# Designing a minibinder for an Anaerolinea HIRAN domain-containing protein

The target is a HIRAN domain-containing protein from Anaerolinea.

Target sequence: MTRGNLMDSRRDFLKALLGMVAGTIIAPIARKKIPSRQKIVLLETHVAGFQYHEGMRRGVAKTLKSGVPLKLVREPQNLYDENAIAVHTLQGQHLGYIPRSLNEIPARIADQGIPLEAKVVKFHPRNEPWERLLIRVYQVIPEEEIL

Starting binder: DDEEYREYQKKYDRKYYERAKARAKERGEKKTAKELAAEALIELEIPFSESELEQVAELFEGE

Predicted structure:
């Protein structure tokens, strides 16, 4: 029974940053405007409660491949967890939730109007349900705010 | 597909439900199946909706 909590966002962000620098011939500079949309990894976790939701169905499970985007649905009116964040496919199928122990910060970020995104990192259909669907959650900084 | 789905719902969270039930009995508390299921899911760190809680409670009581 293992919760995923790997934080790989710094490495991916640094790789993108280094790539921009390494690709620059000594031009005069960093005057070049680089259009950027930055995604900051907030957490990486297995989806909680997967056993109670539609990802257990074979037709849905087959769609959960690495890199597939997912939708996060904030439930601020949830009577049992004010920080609840549901995980859905883009087709609206409910896969489960971000674990209660990990949802406070992402919920506060979402409640401030900052977009969140998620993607499938890995899906292990033969693991126990709480270890089947690993996702990565991002805070998105819109391009307009960067300028 | 449906058979695996139901089997997982019954098997893996039931021990947490039984622990909540044992705690209530030890304390002399009368708790509904729904209250025991909520306790179990909270211990598992699983958020849930009211309708999902009702479904989970039925699964645990149905053995």
């Amino acid at each position: 029974m293992t919760r995923g909590n790997l934080m790989d966002s710094r490495r991916d962000f640094l790789k993108a940053l280094l790539g921009m620098v390494a690709g620059t011939i000594i031009a005069p500079i960093a005057r070049k405007k680089i259009p950027s949309r930055q995604k900051i990894v907030l957490l990486e976790t297995h989806v909680a409660g997967f056993q109670y939701h539609e990802g257990m169905r074979r037709g849905v499970a087959k769609t959960l491949k690495s890199g597939v985007p997912l939708k996060l649905v904030r439930e601020p009116q949830n009577l049992y967890d004010e920080n609840a964040i549901a995980v859905h496919t883009l087709q609206g199928q409910h896969l489960g939730y971000i674990p209660r122990s990990l949802n406070e910060i992402p919920a506060r970020i979402a409640d401030q109007g900052i977009p969140l995104e998620a993607k499938v990192v890995k899906f292990h259909p033969r693991n126990e349900p709480w270890e089947r669907l690993l996702i990565r959650v991002y805070q998105v900084i819109p391009e307009e705010e960067i300028l | 597909d449906d058979e695996e789905y139901r089997e997982y719902q019954k098997k893996y969270d039931r021990k947490y439900y039984e622990r909540a039930k044992a705690r209530a009995k030890e304390r002399g508390e009368k708790k509904t199946a729904k209250e025991l299921a909520a306790e179990a899911l909270i211990e598992l760190e699983i958020p849930f909706s009211e309708s999902e809680l009702e479904q989970v409670a039925e699964l645990f009581e149905g053995e």

Every structure and effect described here is a computer prediction, with no laboratory measurement behind it.

## 1. E52L

The binder's E52, in helix 3, rests against target H53. What happens when leucine replaces this charged residue?

Result: The modelled interface deteriorates sharply, and the starting design remains the baseline. The mutant has no reliable placement on the target. Leucine removes a charge and adds a nonpolar surface, but the single original contact does not explain so large a loss.

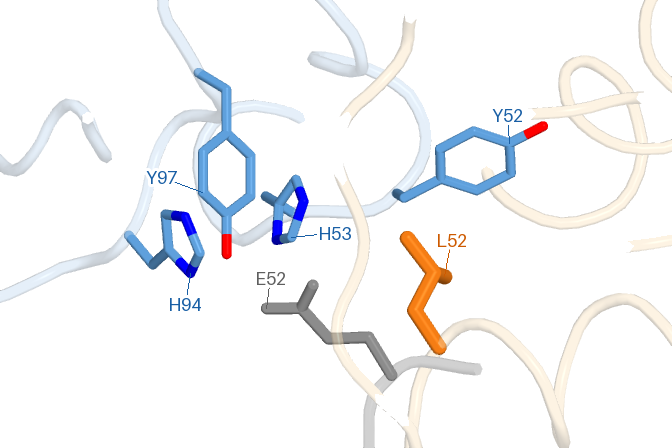
E52L near target Y52, H53 and Y97, with the old side chain gray, the new one orange and target residues blue. Each close-up shows one of several predicted models, with close polar atoms joined by dashes; the text counts only contacts that most of the models share.

## 2. E50M

Also in helix 3, binder E50 lies against target Y80 and hydrogen-bonds to it. Can methionine take over?

Result: The mutation is predicted to be very damaging, leaving the binding arrangement uncertain. Methionine has comparable reach but is a poor hydrogen-bond partner, so the polar link to Y80 probably matters.

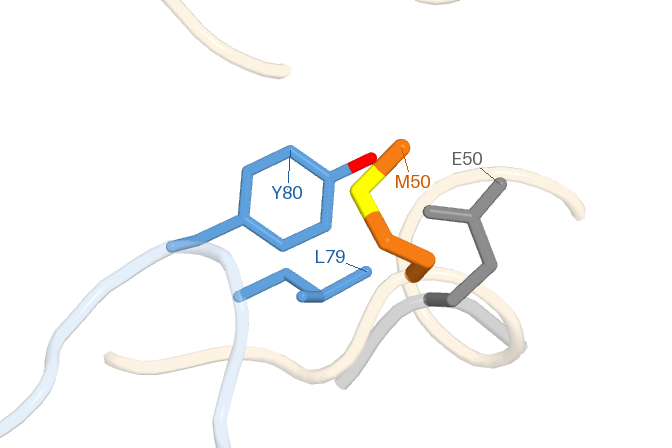
E50M laid onto the baseline's pose, beside target L79 and Y80.

## 3. I46Y

Binder I46 sits in the loop between helices 2 and 3, touching target A48 and G49. How does tyrosine fare here?

Result: This design is far less likely to bind, by the model, and no dependable complex emerges. Alanine and glycine let a partner come close to the target's backbone, which may leave little room for an aromatic ring.

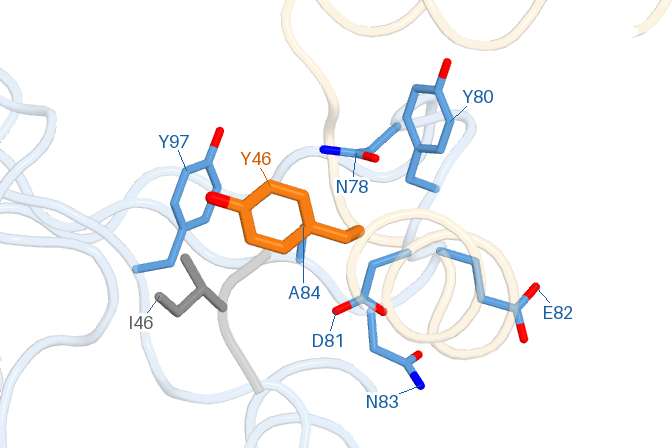
I46Y superimposed on the baseline's pose, with target residues including N78, Y80 and Y97.

## 4. L53W

In helix 3, binder L53 makes a nonpolar contact with target Y80. What does the larger tryptophan do?

Result: A large predicted loss follows, with no trustworthy position for the binder. Two aromatic rings can pack well together, but tryptophan's broad, rigid shape probably fits this spot less well than leucine's.

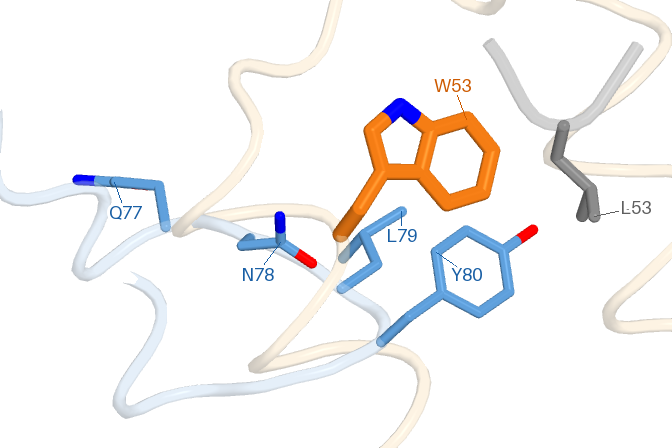
L53W placed on the baseline's pose, near target N78, L79 and Y80.

## 5. I46P

What if binder I46, the loop residue against target A48 and G49, becomes proline?

Result: The modelled interface deteriorates severely, and the binder's position is unresolved. Proline is compact, but it restricts the backbone and lacks isoleucine's reach. It may distort a loop whose neighbouring residues also contact the target.

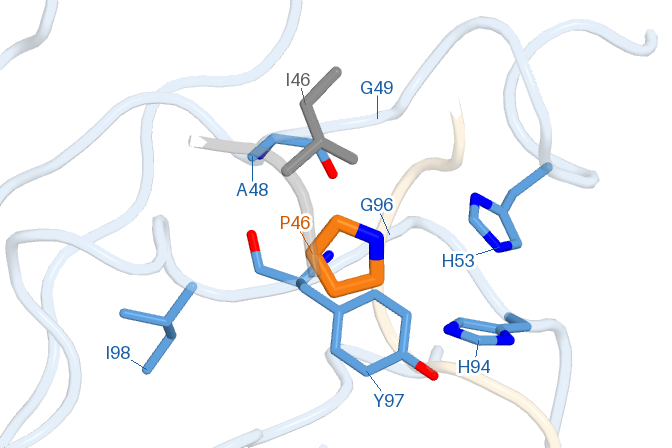
I46P overlaid on the baseline's pose, with target residues including A48, G49 and Y97.

## 6. L41D

Binder L41, in helix 2, leans on target Y52. How does aspartate compare?

Result: L41D is predicted to be highly damaging and gives no convincing complex. Leucine offers the tyrosine a hydrocarbon surface, whereas aspartate is shorter, charged and costly to remove from water. This contact likely needs a nonpolar side chain.

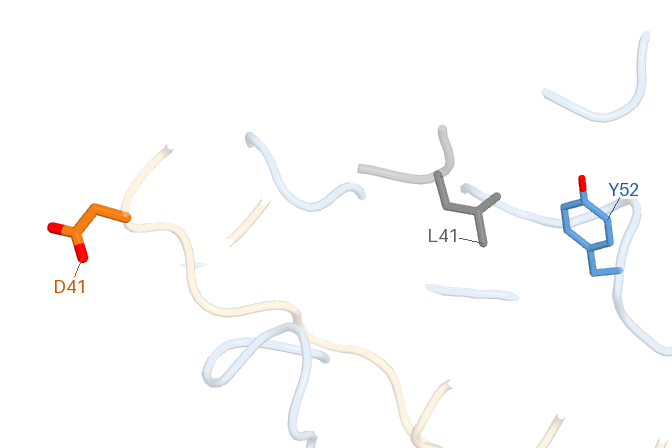
L41D shown on the baseline's pose, next to target Y52.

## 7. I46F

Phenylalanine is hydrophobic, like isoleucine, and lacks tyrosine's hydroxyl. Does it suit binder position 46, against target A48 and G49?

Result: The predicted loss is again large, with no reliable contacts to inspect. Tyrosine's hydroxyl is therefore unlikely to be the whole problem in design 3. Together, the three substitutions suggest that this site favors isoleucine's size and branched shape.

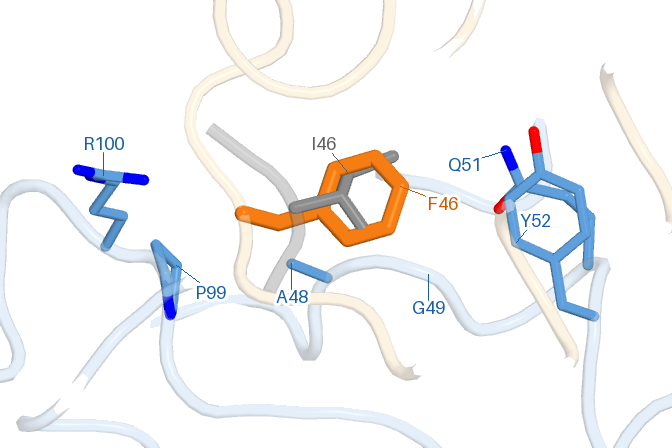
I46F with nearby target residues, including A48, G49 and Y52.

## 8. P47M

The binder's loop residue P47 nestles against target Y97, P99 and R100. What is the effect of methionine?

Result: By the model, binding becomes much less likely, and the arrangement of the two chains is doubtful. Proline probably both shapes the loop and presents a compact ring to these residues. A flexible methionine would do neither.

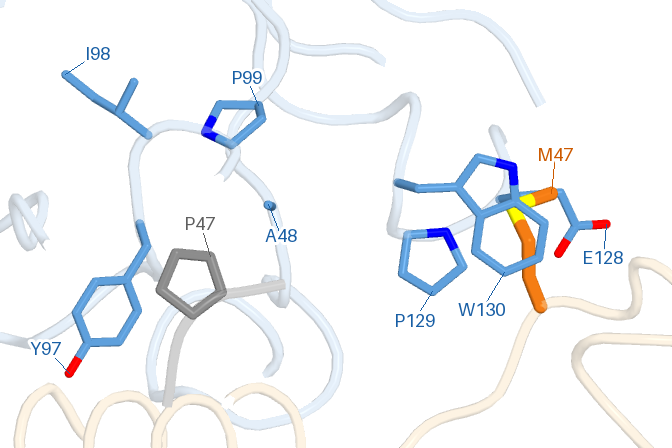
P47M laid onto the baseline's pose, with target residues including Y97, I98 and P99.

## 9. Y8F

In helix 1, binder Y8 touches target P129. What does removing its hydroxyl do?

Result: Y8F is predicted to be tolerated, with essentially no change, and is not carried forward. F8 contacts target E128 instead of P129. Elsewhere, binder D1 loses its contact with target R57 and its hydrogen bond to the R58 backbone, and binder Y5 stops packing against target Y52. The ring alone seems sufficient in this baseline, and the lost contacts appear to contribute little.

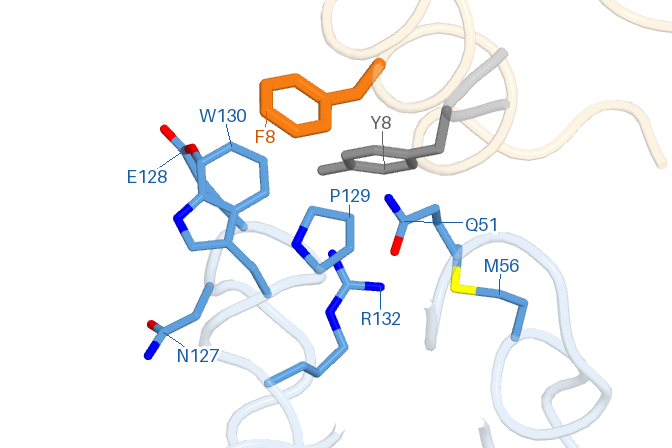
Y8F among target residues including E128, P129 and W130.

## 10. I42Q

Binder I42, in helix 2, sits against target R100. Is polar glutamine a match for this arginine?

Result: The modelled interface deteriorates, though less drastically than in the earlier losses, and the binder's placement is uncertain. Arginine has a hydrocarbon stem as well as a charged tip. Isoleucine may provide nonpolar packing that glutamine cannot equal.

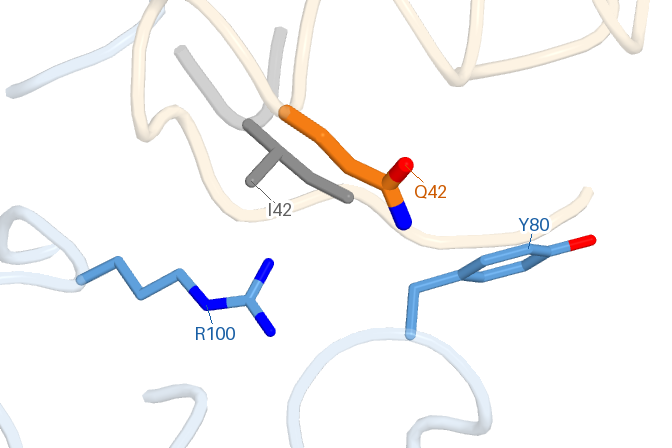
I42Q beside target R100 and Y80.

## 11. F48Q

The binder's loop residue F48 packs against target Y80, while its backbone hydrogen-bonds to target N78. How does glutamine behave here?

Result: It brings a large predicted loss and no credible bound structure. Glutamine could in principle make the same backbone bond, so the likelier cause is the missing ring against Y80.

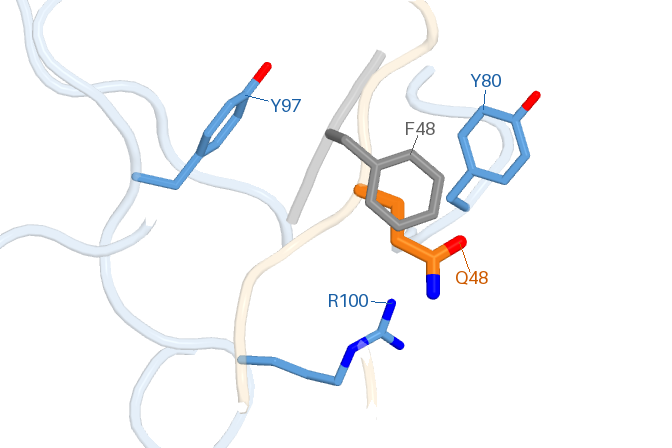
F48Q near target Y80, Y97 and R100.

## 12. L53M

Methionine is close to leucine in size. Can it stand in for binder L53 against target Y80?

Result: This design is less likely to bind, by the model, and its placement is unreliable, although the loss is smaller than with tryptophan. Both outcomes suggest that leucine's branched shape matters beyond its hydrophobicity.

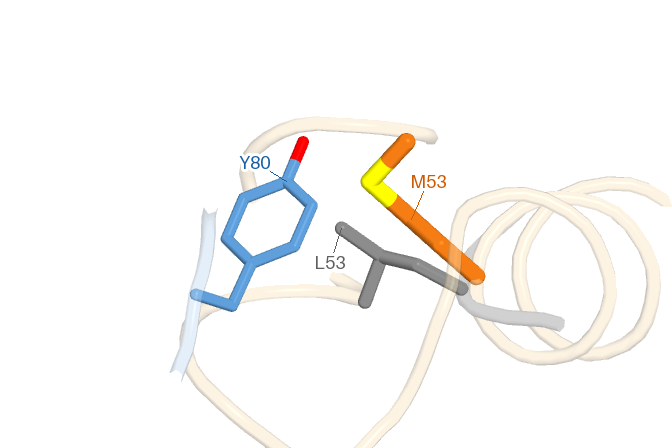
L53M next to target Y80.

## 13. V56A

Binder V56, in helix 3, touches target Y52. What comes of trimming it to alanine?

Result: V56A is predicted to be damaging, plainly but not drastically, and leaves the complex ill defined. Alanine generally favors helices, but with two fewer carbons it probably falls short of the tyrosine.

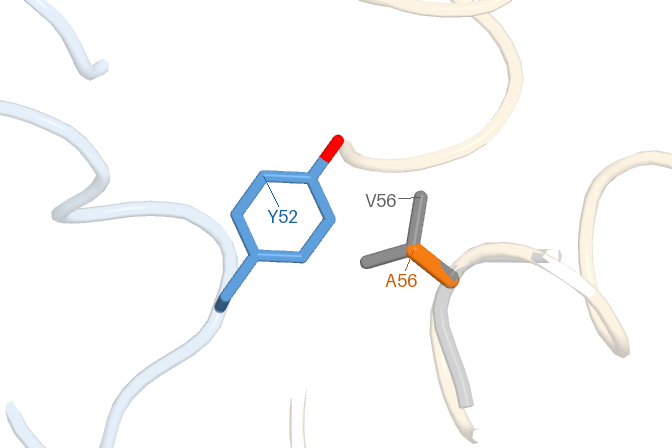
V56A beside target Y52.

## 14. F48M

Binder F48 contacts target Y80 with its side chain and target N78 with its backbone. What about methionine, which keeps the position nonpolar?

Result: The modelled interface deteriorates greatly, with no dependable fit to the target. Since polar glutamine and nonpolar methionine both fare badly, the flat aromatic ring is probably what suits Y80.

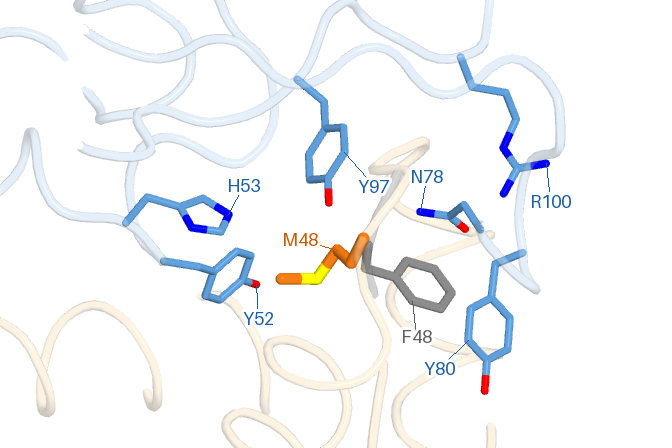
F48M with target residues including N78, Y80 and Y97.

## 15. Y5A

In helix 1, binder Y5 touches target Q51, Y52 and M56, and hydrogen-bonds to the Y52 backbone. What happens when it shrinks to alanine?

Result: The modelled interface improves clearly, and Y5A becomes the baseline. A5 keeps only the M56 contact. Binder Y8 gains a contact with target E128, while binder D1 loses its links to target R57 and R58. The contacts alone do not explain the gain, though removing a bulky ring may let helix 1 settle more comfortably.

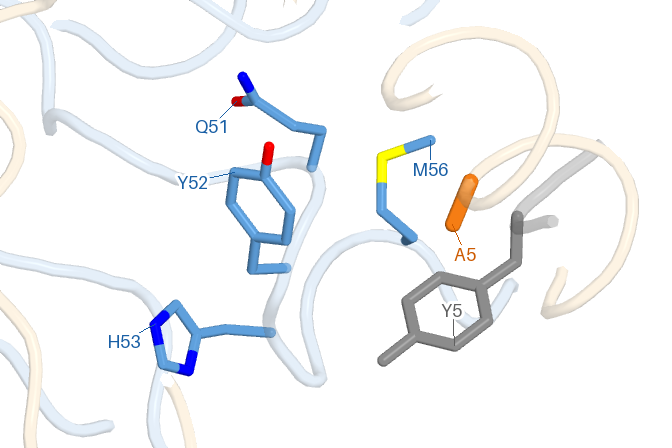
Y5A near target Q51, Y52, H53 and M56.

## 16. D13M

Binder D13, in helix 1, hydrogen-bonds to target Q51 and Y52 and also rests against Y52. How does methionine do in the Y5A baseline?

Result: The mutation is predicted to be severely damaging, and no reliable complex forms in the model. Methionine cannot reproduce the carboxylate's hydrogen bonds, which likely help hold helix 1 in place.

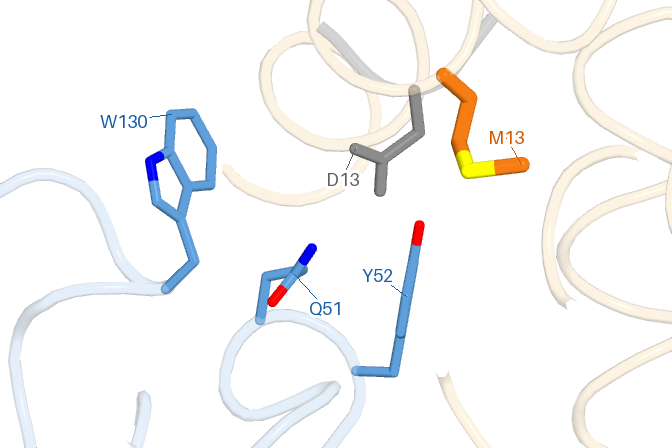
D13M beside target Q51, Y52 and W130.

## 17. E52L

Binder E52, in helix 3, touches target H53. What does leucine do here when the baseline carries Y5A?

Result: There is a large predicted gain, and Y5A/E52L becomes the baseline. L52 contacts target Y52 rather than H53, joining binder L41 and V56 around that tyrosine. This added nonpolar packing is a plausible source of the gain.

The same mutation causes a large predicted loss in design 1, which differs only at position 5. The original binder Y5 also touches target Y52, so removing it may permit an arrangement that leucine can use, although that link is an inference.

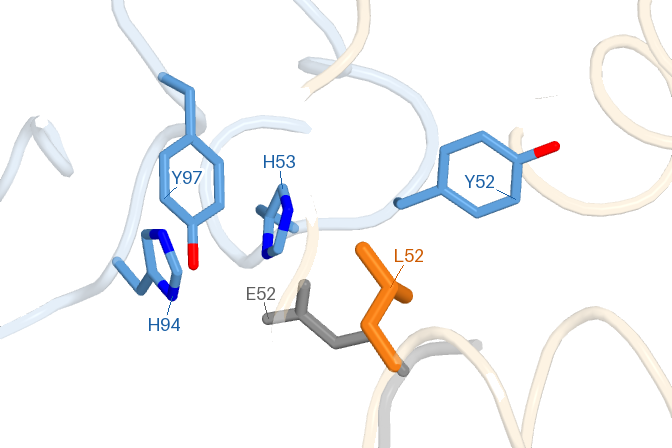
E52L with target Y52, H53, H94 and Y97.

## 18. Y8A

In this baseline, binder Y8 in helix 1 hydrogen-bonds to target E128 and lies against E128, P129 and W130. What follows from cutting it back to alanine?

Result: The design is much less likely to bind, by the model, and its position is uncertain, so the baseline stays. Phenylalanine is tolerated here in the starting design, which suggests that losing the ring is the main cost. The hydroxyl's own contribution is untested in this baseline.

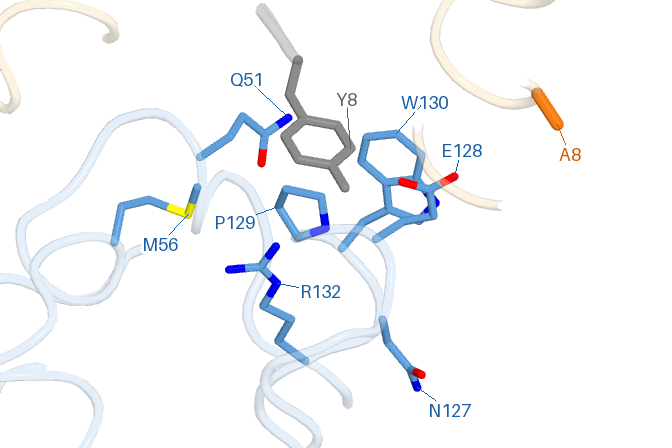
Y8A laid onto the baseline's pose, with target residues including E128, P129 and W130.

## What this target wants from a binder

The best design is Y5A/E52L, which has a confidently modelled interface and is predicted to be far more likely to bind than the starting design.

Final binder: DDEEAREYQKKYDRKYYERAKARAKERGEKKTAKELAAEALIELEIPFSESLLEQVAELFEGE

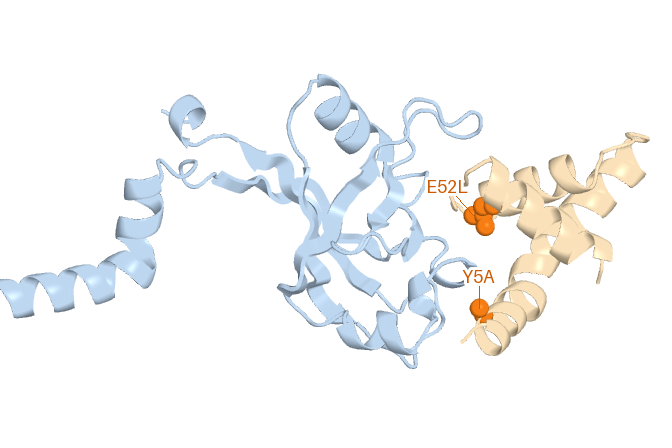
The final complex, with the target pale blue, the binder pale orange and the side chains changed by Y5A/E52L as orange spheres.

Around target Y52, the predictions favor branched nonpolar side chains at binder L41, I46, L52 and V56, with binder D13 supplying hydrogen bonds to target Q51 and Y52. They favor a small alanine at binder position 5, against target M56. Leucine at binder position 52 is advantageous only alongside that alanine.

At target Y80, the predictions favor the binder's aromatic F48, branched L53 and hydrogen-bonding E50. Nearby, they favor binder P47 against target Y97, P99 and R100, and nonpolar binder I42 against R100. Binder position 8 appears to need an aromatic ring for the target loop spanning E128 to W130. The final model also has a salt bridge from binder E4 to target R132 and hydrogen bonds from binder E45 to target R100 and S101, but neither binder position is tested.

The predictions argue against rings at binder position 46, tryptophan at 53, aspartate at 41, glutamine at 42 or 48, and alanine at 8 or 56. Methionine is disfavored at 13, 47, 48, 50 and 53, which suggests that a flexible hydrophobic chain is a poor substitute here for a specific shape or hydrogen bond.